The target is an RNA-processing protein from a Micrarchaeota archaeon.

Target sequence: MMEMIRIPEERVGELIGEEGKNKKRIEEHFDVKISVKDEGEVTIEGEGADAFFAKDVVHAIGRGFKMGEAVKLFKDNYLFHVIDLRDQFNTDNARKRMKGRVIGEKGKIKTEIEQSTDADLCIYGHTVAIIAPAEMMEFAKEAVFKILDGAPHTTVLNYLKKVRGVKLAIKLKG

Starting nanobody (both chains are numbered sequentially): QVQLQESGGGLVQAGGSLRLSCAASGSVSSSDFRGWYRQAPGKQREFVAISIIISTVEAGSVKGRFTISRDNAKNTVYLQMNSLEPEDTAVYYCNVITTEDMYWGQGTQVTVSA

Predicted structure:
């Protein structure tokens, strides 16, 4: 089976890694073959599901994640999601403003979302991308969407306090 | 402050349905998380479904079979469980999460026989 994806040309270096180590690591984990052209066209050959899961890792790197973060997608219980800011915001200025709101002053809001949901967020180009545990992904998405819908940061922080409660409830032996 | 009372558990044959109810007494805000968790013998507690203001989240193992809903007028949350399997056998707990605290019901047993 063959999967294809294009990533930004400037992300090709991170996908390949020093002496090809990142690409090799993905290939060995999923039992796939990855071919990368300089312009960012990536071809992934492997058995159906393997090629599909490897494509998620490549996509995450293309959305700005470092390999160290993207390797979380090697685990069955981690998911990847991309929020395209162009879906809600038609101008460069609006998208820039929203990216700033997701990050928050000195990165405070991004950090709080990540810590409360065990997610990694990457704001890159026109997207906010999320890597998160399966049980936490929808909470991470909701935090980002609250910001995009104009919620005050205090509302988002209160929401995230309750999300920490969900993490606690899941981890407790009853 | 908040007390939770589950009802609707019991014994059911595989393929059957049950509806759990969780009535709250005390102050529960519409913004509080209302949800269901379950714990089978020898296993960790796992989430089943959580209702938040604008969305719900269901665990992958029950998605499409279980549905959470709220009735704010009755201060009650429901879990509709369809196509039950023996693996769904567990004590089911309702839960409220506020910014300050977490409240649990006493639990209700659901047993699904083959």
């Amino acid at each position: 089976m063959m999967e294809m994806i294009r990533i930004p040309e400037e992300r090709v270096g991170e996908l390949i890694g020093e002496e090809g180590k990142n690409k090799k690591r993905i290939e060995e984990h999923f039992d796939v073959k990855i071919s990368v052209k300089d312009e960012g066209e990536v071809t992934i050959e492997g058995e159906g599901a393997d090629a599909f899961f490897a494509k998620d890792v490549v996509h995450a790197i293309g959305r700005g994640f470092k390999m160290g973060e993207a390797v979380k997608l090697f685990k069955d219980n981690y998911l990847f999601h991309v929020i395209d800011l162009r879906d809600q915001f038609n101008t460069d200025n609006a998208r820039k403003r929203m990216k700033g709101r997701v990050i928050g002053e000195k990165g405070k809001i991004k950090t709080e979302i990540e810590q409360s949901t065990d997610a990694d967020l990457c704001i890159y180009g026109h997207t906010v991308a999320i890597i998160a545990p399966a049980e936490m992904m929808e909470f991470a998405k909701e935090a980002v969407f609250k910001i995009l819908d104009g919620a005050p940061h205090t509302t988002v922080l209160n929401y995230l306090k309750k999300v920490r409660g969900v993490k606690l409830a899941i981890k407790l032996k009853g | 402050q908040v007390q939770l009372q589950e009802s609707g558990g019991g014994l059911v044959q595989a393929g059957g349905s049950l509806r759990l109810s969780c009535a709250a007494s005390g102050s529960v805000s519409s913004s509080d998380f209302r949800g269901w968790y379950r714990q089978a013998p020898g296993k960790q507690r796992e989430f089943v479904a959580i209702s938040i203001i604008i969305s719900t989240v269901e665990a992958g193992s029950v998605k499409g079979r279980f549905t959470i809903s709220r009735d704010n007028a009755k201060n009650t949350v429901y879990l509709q469980m369809n196509s039950l399997e023996p693996e769904d056998t567990a004590v089911y707990y309702c839960n409220v999460i506020t910014t300050e605290d977490m409240y649990w019901g006493q639990g209700t047993q659901v047993t699904v026989s083959a």

Every structure here, and every verdict on whether binding rises, falls or holds, is computed rather than measured.

## Design 1

Is binding impaired by V57F, I97N and M102E? In the starting nanobody, our parent sequence, Val57 in CDR2 rests against target Glu138 and Phe139. In CDR3, Ile97 meets target Lys162, Gly165 and Val166, while Met102 covers target Gly165, Leu168 and Ala169.

Prediction: Yes, severely impaired.

No reliable bound structure emerges. Polar side chains may be poorly suited to this largely greasy stretch of target helix, though the bulkier Phe57 could also contribute.

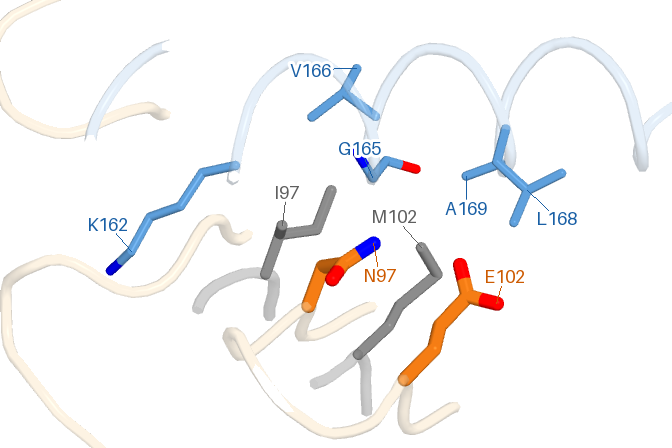
I97N and M102E near target Lys162, Gly165, Val166, Leu168 and Ala169, with old side chains gray, new ones orange and target residues blue. In every panel, a dashed line is a polar contact in that particular model; the text counts only contacts that most of the models share.

## Design 2

Do S55I, V57A and I97N increase binding, decrease it or leave it unchanged? Ser55 in CDR2 grazes target Glu142, Val57 contacts target Glu138 and Phe139, and Ile97 lies over target Lys162, Gly165 and Val166.

Prediction: Sharply decreased.

Again the complex cannot be modelled with confidence. The shared I97N is a suspect, although shortening Val57 could also cost hydrophobic contact.

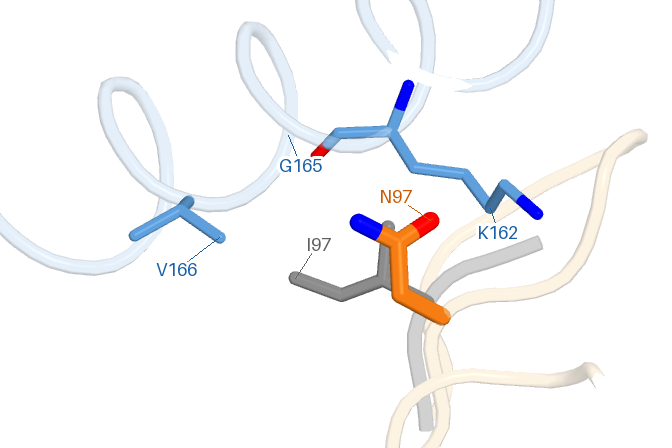
I97N laid onto the parent's pose, beside target Lys162, Gly165 and Val166.

## Design 3

Is binding enhanced by I50F, S55Q and M102L? Ile50 in CDR2 leans on target Val166, Ser55 brushes target Glu142, and Met102 spans target Gly165, Leu168 and Ala169.

Prediction: No, greatly diminished.

The nanobody finds no convincing placement. Positions 50 and 102 both stay hydrophobic, so shape may matter as much as greasiness.

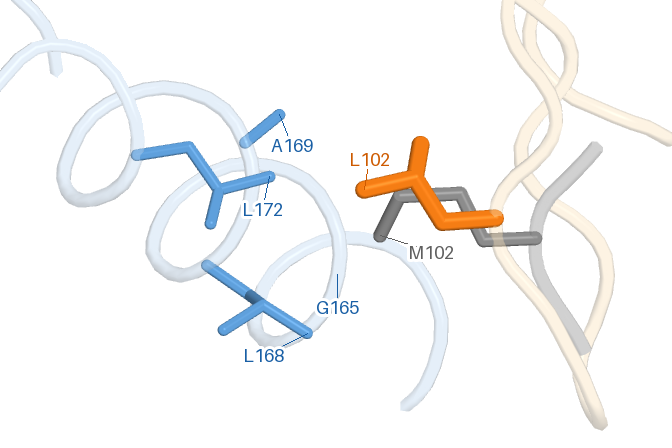
M102L beside target Gly165, Leu168, Ala169 and Leu172.

## Design 4

Is binding impaired by F33M, T98W and M102W? Phe33 in CDR1 nestles among target Phe139, Tyr159, Lys162, Val163 and Val166. In CDR3, Thr98 skims target Lys162, and Met102 meets target Gly165, Leu168 and Ala169.

Prediction: Yes, heavily impaired.

There is no dependable pose to inspect. Methionine may fill the pocket less well than a flat ring, and two tryptophans may crowd CDR3.

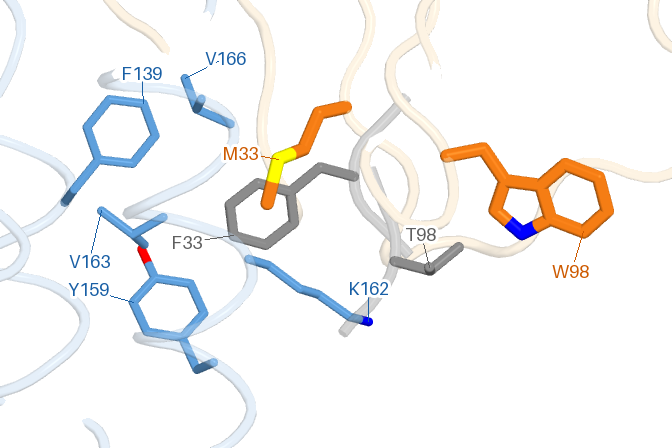
F33M and T98W with target Phe139, Tyr159, Lys162, Val163 and Val166.

## Design 5

Does binding rise, fall or hold with I97T, T99L and D101G, all in CDR3? Ile97 contacts target Lys162, Gly165 and Val166, Thr99 contacts target Asn158 and Lys162, and Asp101 has no steady partner.

Prediction: It rises.

Leu99 additionally reaches target Lys161, plausibly lying along its hydrocarbon stem. Thr97, branched like isoleucine, keeps target Lys162 and Val166, while Gly101 stays clear. Nanobody Ser31 gains a hydrogen bond and Asp32 a salt bridge, both with target Lys162. These gains seem to outweigh some lost packing around target Gly165 and Ala169. This becomes the parent sequence.

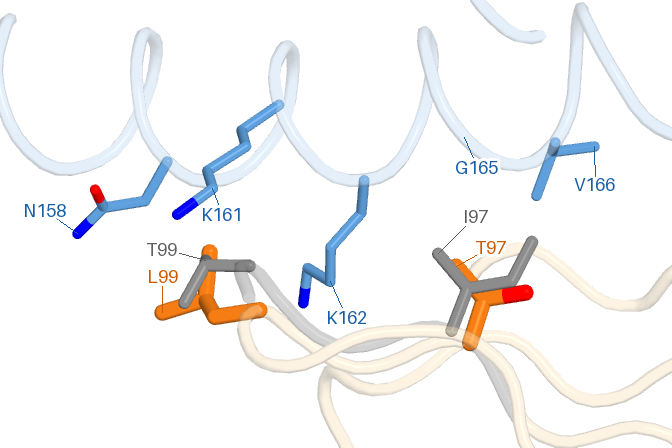
T99L and I97T against target Asn158, Lys161, Lys162, Gly165 and Val166.

## Design 6

Is binding enhanced by S31T, S55A and T56D? Ser31 in CDR1 makes two hydrogen bonds to target Lys162, one through its backbone. In CDR2, Ser55 lightly touches target Glu138 and Glu142, and Thr56 grazes target Glu138.

Prediction: No, much diminished.

Thr31 keeps only the backbone bond, Ala55 and Asp56 make no lasting contact, and nanobody Phe33 loses target Phe139. Aspartate may also be unwelcome near the target's glutamates.

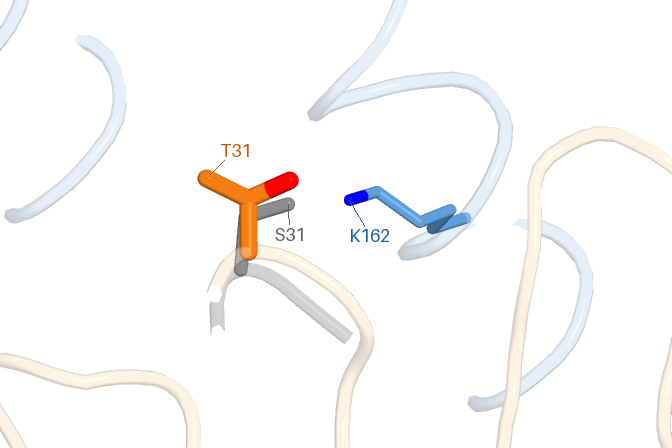
S31T beside target Lys162.

## Design 7

Is binding impaired by I50F, I52L and L99F? Ile50 contacts target Phe139 and Val166, its CDR2 neighbor Ile52 meets target Glu138, Phe139 and Tyr159, and Leu99 lies along target Asn158, Lys161 and Lys162.

Prediction: Yes, impaired.

Phe50 loses target Phe139, Leu52 trades target Tyr159 for Glu142, and Phe99 only skims its three partners. Rigid rings apparently fit these sites less well, and new backbone hydrogen bonds from CDR2 to target Glu142 do not compensate.

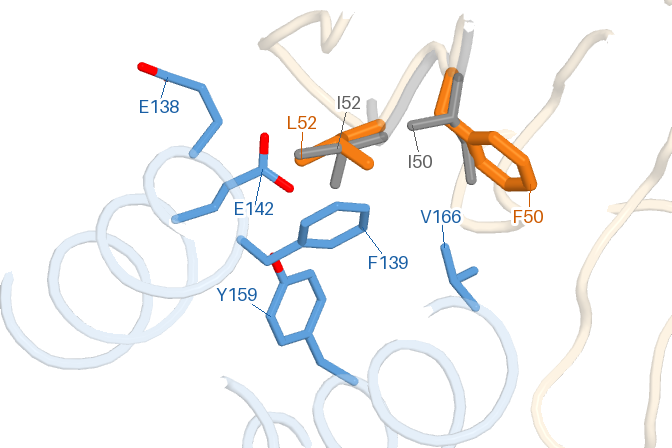
I52L and I50F with target Glu138, Phe139, Glu142, Tyr159 and Val166.

## Design 8

Do I50F, I53F and T97N raise, lower or preserve binding? Ile50 sits against target Phe139 and Val166, Ile53 in CDR2 brushes target Glu142 and Lys146, and Thr97 contacts target Lys162 and Val166.

Prediction: They lower it steeply.

No trustworthy complex forms. Phe50 and Asn97 have each now appeared in three losing designs, though never as lone mutations.

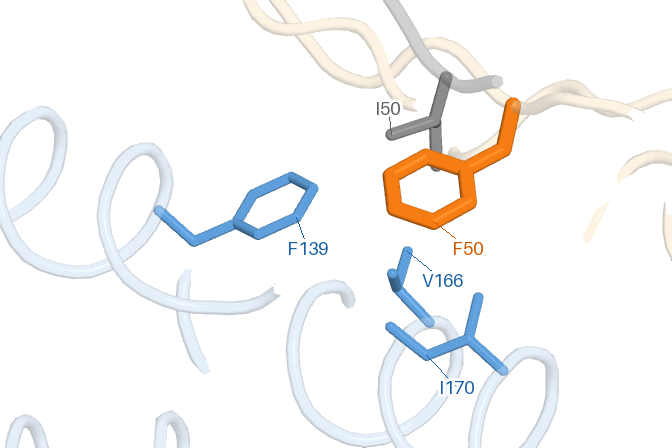
I50F near target Phe139, Val166 and Ile170.

## Design 9

Is binding enhanced by F33I, I50S and S55N? Phe33 fills the pocket of target Phe139, Tyr159, Lys162, Val163 and Val166. Ile50 adjoins target Phe139 and Val166, and Ser55 grazes target Glu138 and Glu142.

Prediction: No, strongly diminished.

The nanobody shifts position. Ile33 has no steady contact, while Ser50 just reaches target Phe139 and Asn55 just reaches target Ile170. Shrinking two central hydrophobic residues probably removes the anchor.

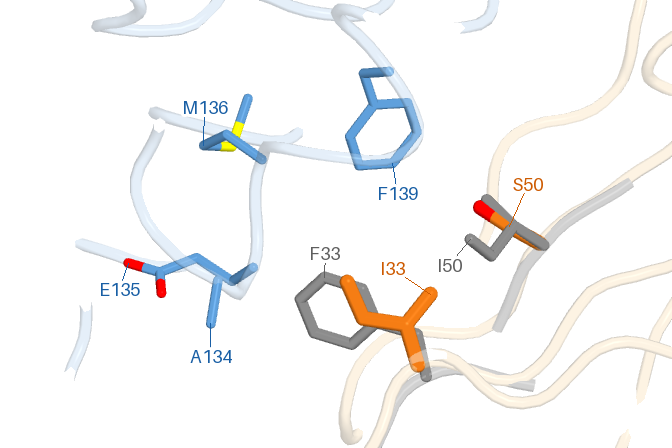
F33I and I50S, with the old binder laid onto the new pose, near target Ala134, Glu135, Met136 and Phe139.

## Design 10

Is binding impaired by F33Y, L99H and M102Y? Phe33 occupies its pocket between target Phe139 and Val166, Leu99 contacts target Asn158, Lys161 and Lys162, and Met102 rests on target Val166 and Ala169.

Prediction: Yes, badly impaired.

The binding mode becomes uncertain. Tyrosine's hydroxyl may be hard to bury in a mostly nonpolar pocket, but either new CDR3 ring could also be responsible.

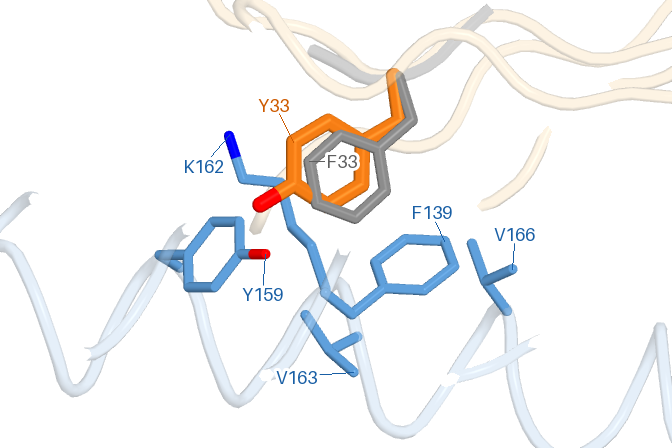
F33Y laid onto the parent's pose, among target Phe139, Tyr159, Lys162, Val163 and Val166.

## Design 11

Is binding increased, decreased or unchanged by R34M, I53S and I54R? Arg34 in CDR1 and Ile54 in CDR2 have no steady partners, and Ile53 lightly touches target Glu142 and Lys146.

Prediction: Increased.

Ser53 hydrogen-bonds to target Glu142, and Arg54 forms salt bridges with target Glu142 and Asp149. Polar partners likely suit this acidic edge better than isoleucines. Met34 makes no lasting contact, so contacts cannot reveal its role. This is the new parent sequence.

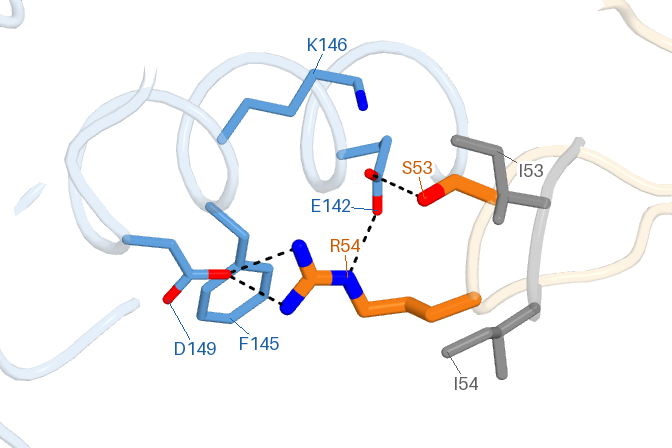
I54R and I53S facing target Glu142, Phe145, Lys146 and Asp149.

## Design 12

Is binding enhanced by S55N, T98S and L99A? In this parent, Ser55 hydrogen-bonds to target Glu138, Thr98 skims target Lys162, and Leu99 contacts target Asn158 and Lys161.

Prediction: No, diminished.

Asn55 drops the hydrogen bond, Ala99 keeps only target Lys161, and Ser98 changes little. Nanobody Asp32 loses its salt bridge and Ser53 its hydrogen bond, so several small losses probably add up.

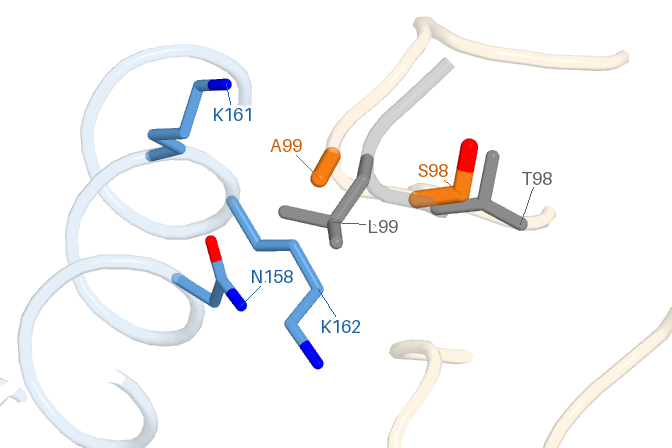
L99A and T98S beside target Asn158, Lys161 and Lys162.

## Design 13

Is binding impaired by S55I, T56K and L99D? Ser55 bonds to target Glu138, Thr56 brushes that same residue, and Leu99 lies against target Asn158 and Lys161.

Prediction: Yes, greatly impaired.

Ile55 settles against target Glu138 and Glu142, while Lys56 finds no partner. Asp99 gains a backbone hydrogen bond to target Lys161 and a salt bridge with Lys162, but exposed charge pairs may not repay the loss of leucine's packing. Nanobody Ser53 also loses target Glu142, and Thr97 loses target Val166.

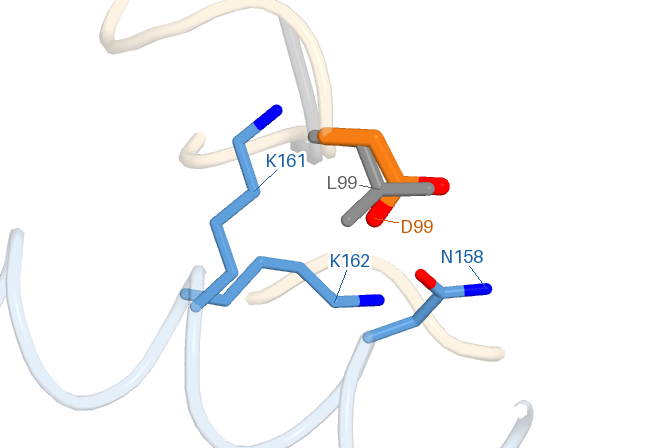
L99D with target Asn158, Lys161 and Lys162.

## Design 14

Does binding rise, fall or hold with S53K, R54S and L99D? Ser53 hydrogen-bonds to target Glu142, Arg54 pairs with target Glu142 and Asp149, and Leu99 contacts target Asn158 and Lys161.

Prediction: It falls sharply.

Lys53 lands near target Lys146, where like charges probably repel. Ser54 loses both salt bridges, and Asp99 offers only a backbone hydrogen bond to target Lys161.

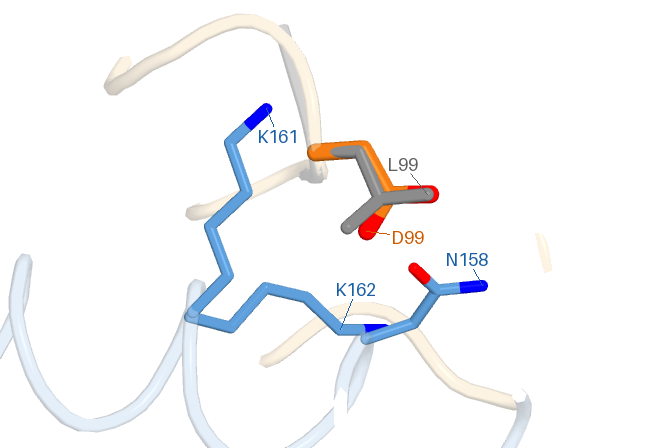
L99D near target Asn158, Lys161 and Lys162.

## Design 15

Is binding enhanced by I52V, S55I and T97V? Ile52 contacts target Glu138 and Phe139, Ser55 hydrogen-bonds to target Glu138, and Thr97 rests on target Lys162 and Val166.

Prediction: Yes, enhanced.

Val97 swaps a hydroxyl for a methyl and adds target Gly165. Val52 keeps only target Phe139, while Ile55 spreads across target Glu138, Phe139 and Glu142. Better hydrophobic packing seems to outweigh the loss of the Ser53 and Arg54 bonds to target Glu142. S55I also featured in two losing designs, so its value may depend on its companions. All three mutations are kept.

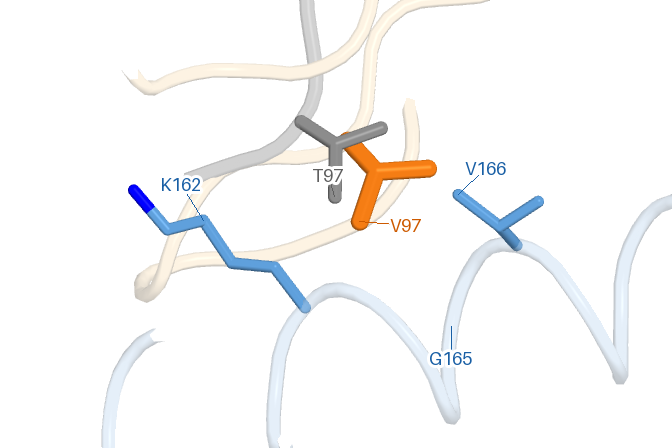
T97V against target Lys162, Gly165 and Val166.

## What the predictions favor

Design 15 is the best overall, predicted to bind far better than the starting nanobody. It carries R34M, I52V, I53S, I54R, S55I, I97V, T99L and D101G.

Final sequence: QVQLQESGGGLVQAGGSLRLSCAASGSVSSSDFMGWYRQAPGKQREFVAISVSRITVEAGSVKGRFTISRDNAKNTVYLQMNSLEPEDTAVYYCNVVTLEGMYWGQGTQVTVSA

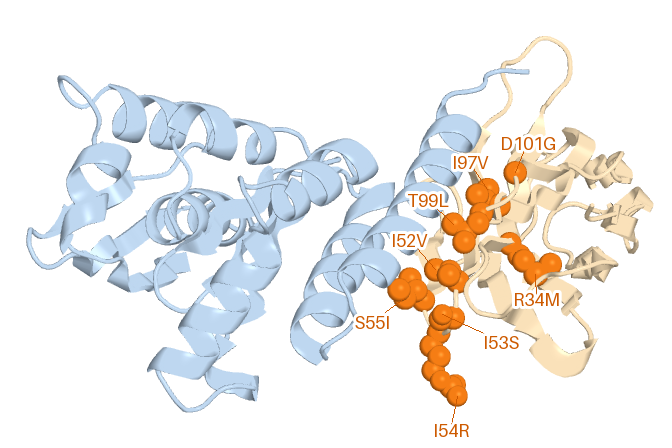
The final complex, with the target pale blue, the nanobody pale orange and mutated side chains as orange spheres.

Mutations always came in threes, so individual preferences are inferences. The predictions favor a hydrophobic core, with nanobody Phe33 in the pocket between target Phe139 and Val166, flanked by aliphatic residues at 50, 52, 55 and 57. In CDR3, they favor a beta-branched residue such as valine at 97, leucine at 99 and methionine at 102, all along the target helix. Framework Tyr37, Phe47 and Trp104 extend this surface over target Ala169 and Ile170.

Polar contacts belong at the rim, where nanobody Ser31 and Asp32 hold target Lys162. Ser53 and Arg54 can engage the target's acidic edge, though their bonds are not firm features of the final interface.

The predictions argue against replacing nanobody Phe33 or Met102, and against asparagine at 97, rings at 50 or 99, aspartate at 99, and a positive charge beside target Lys146.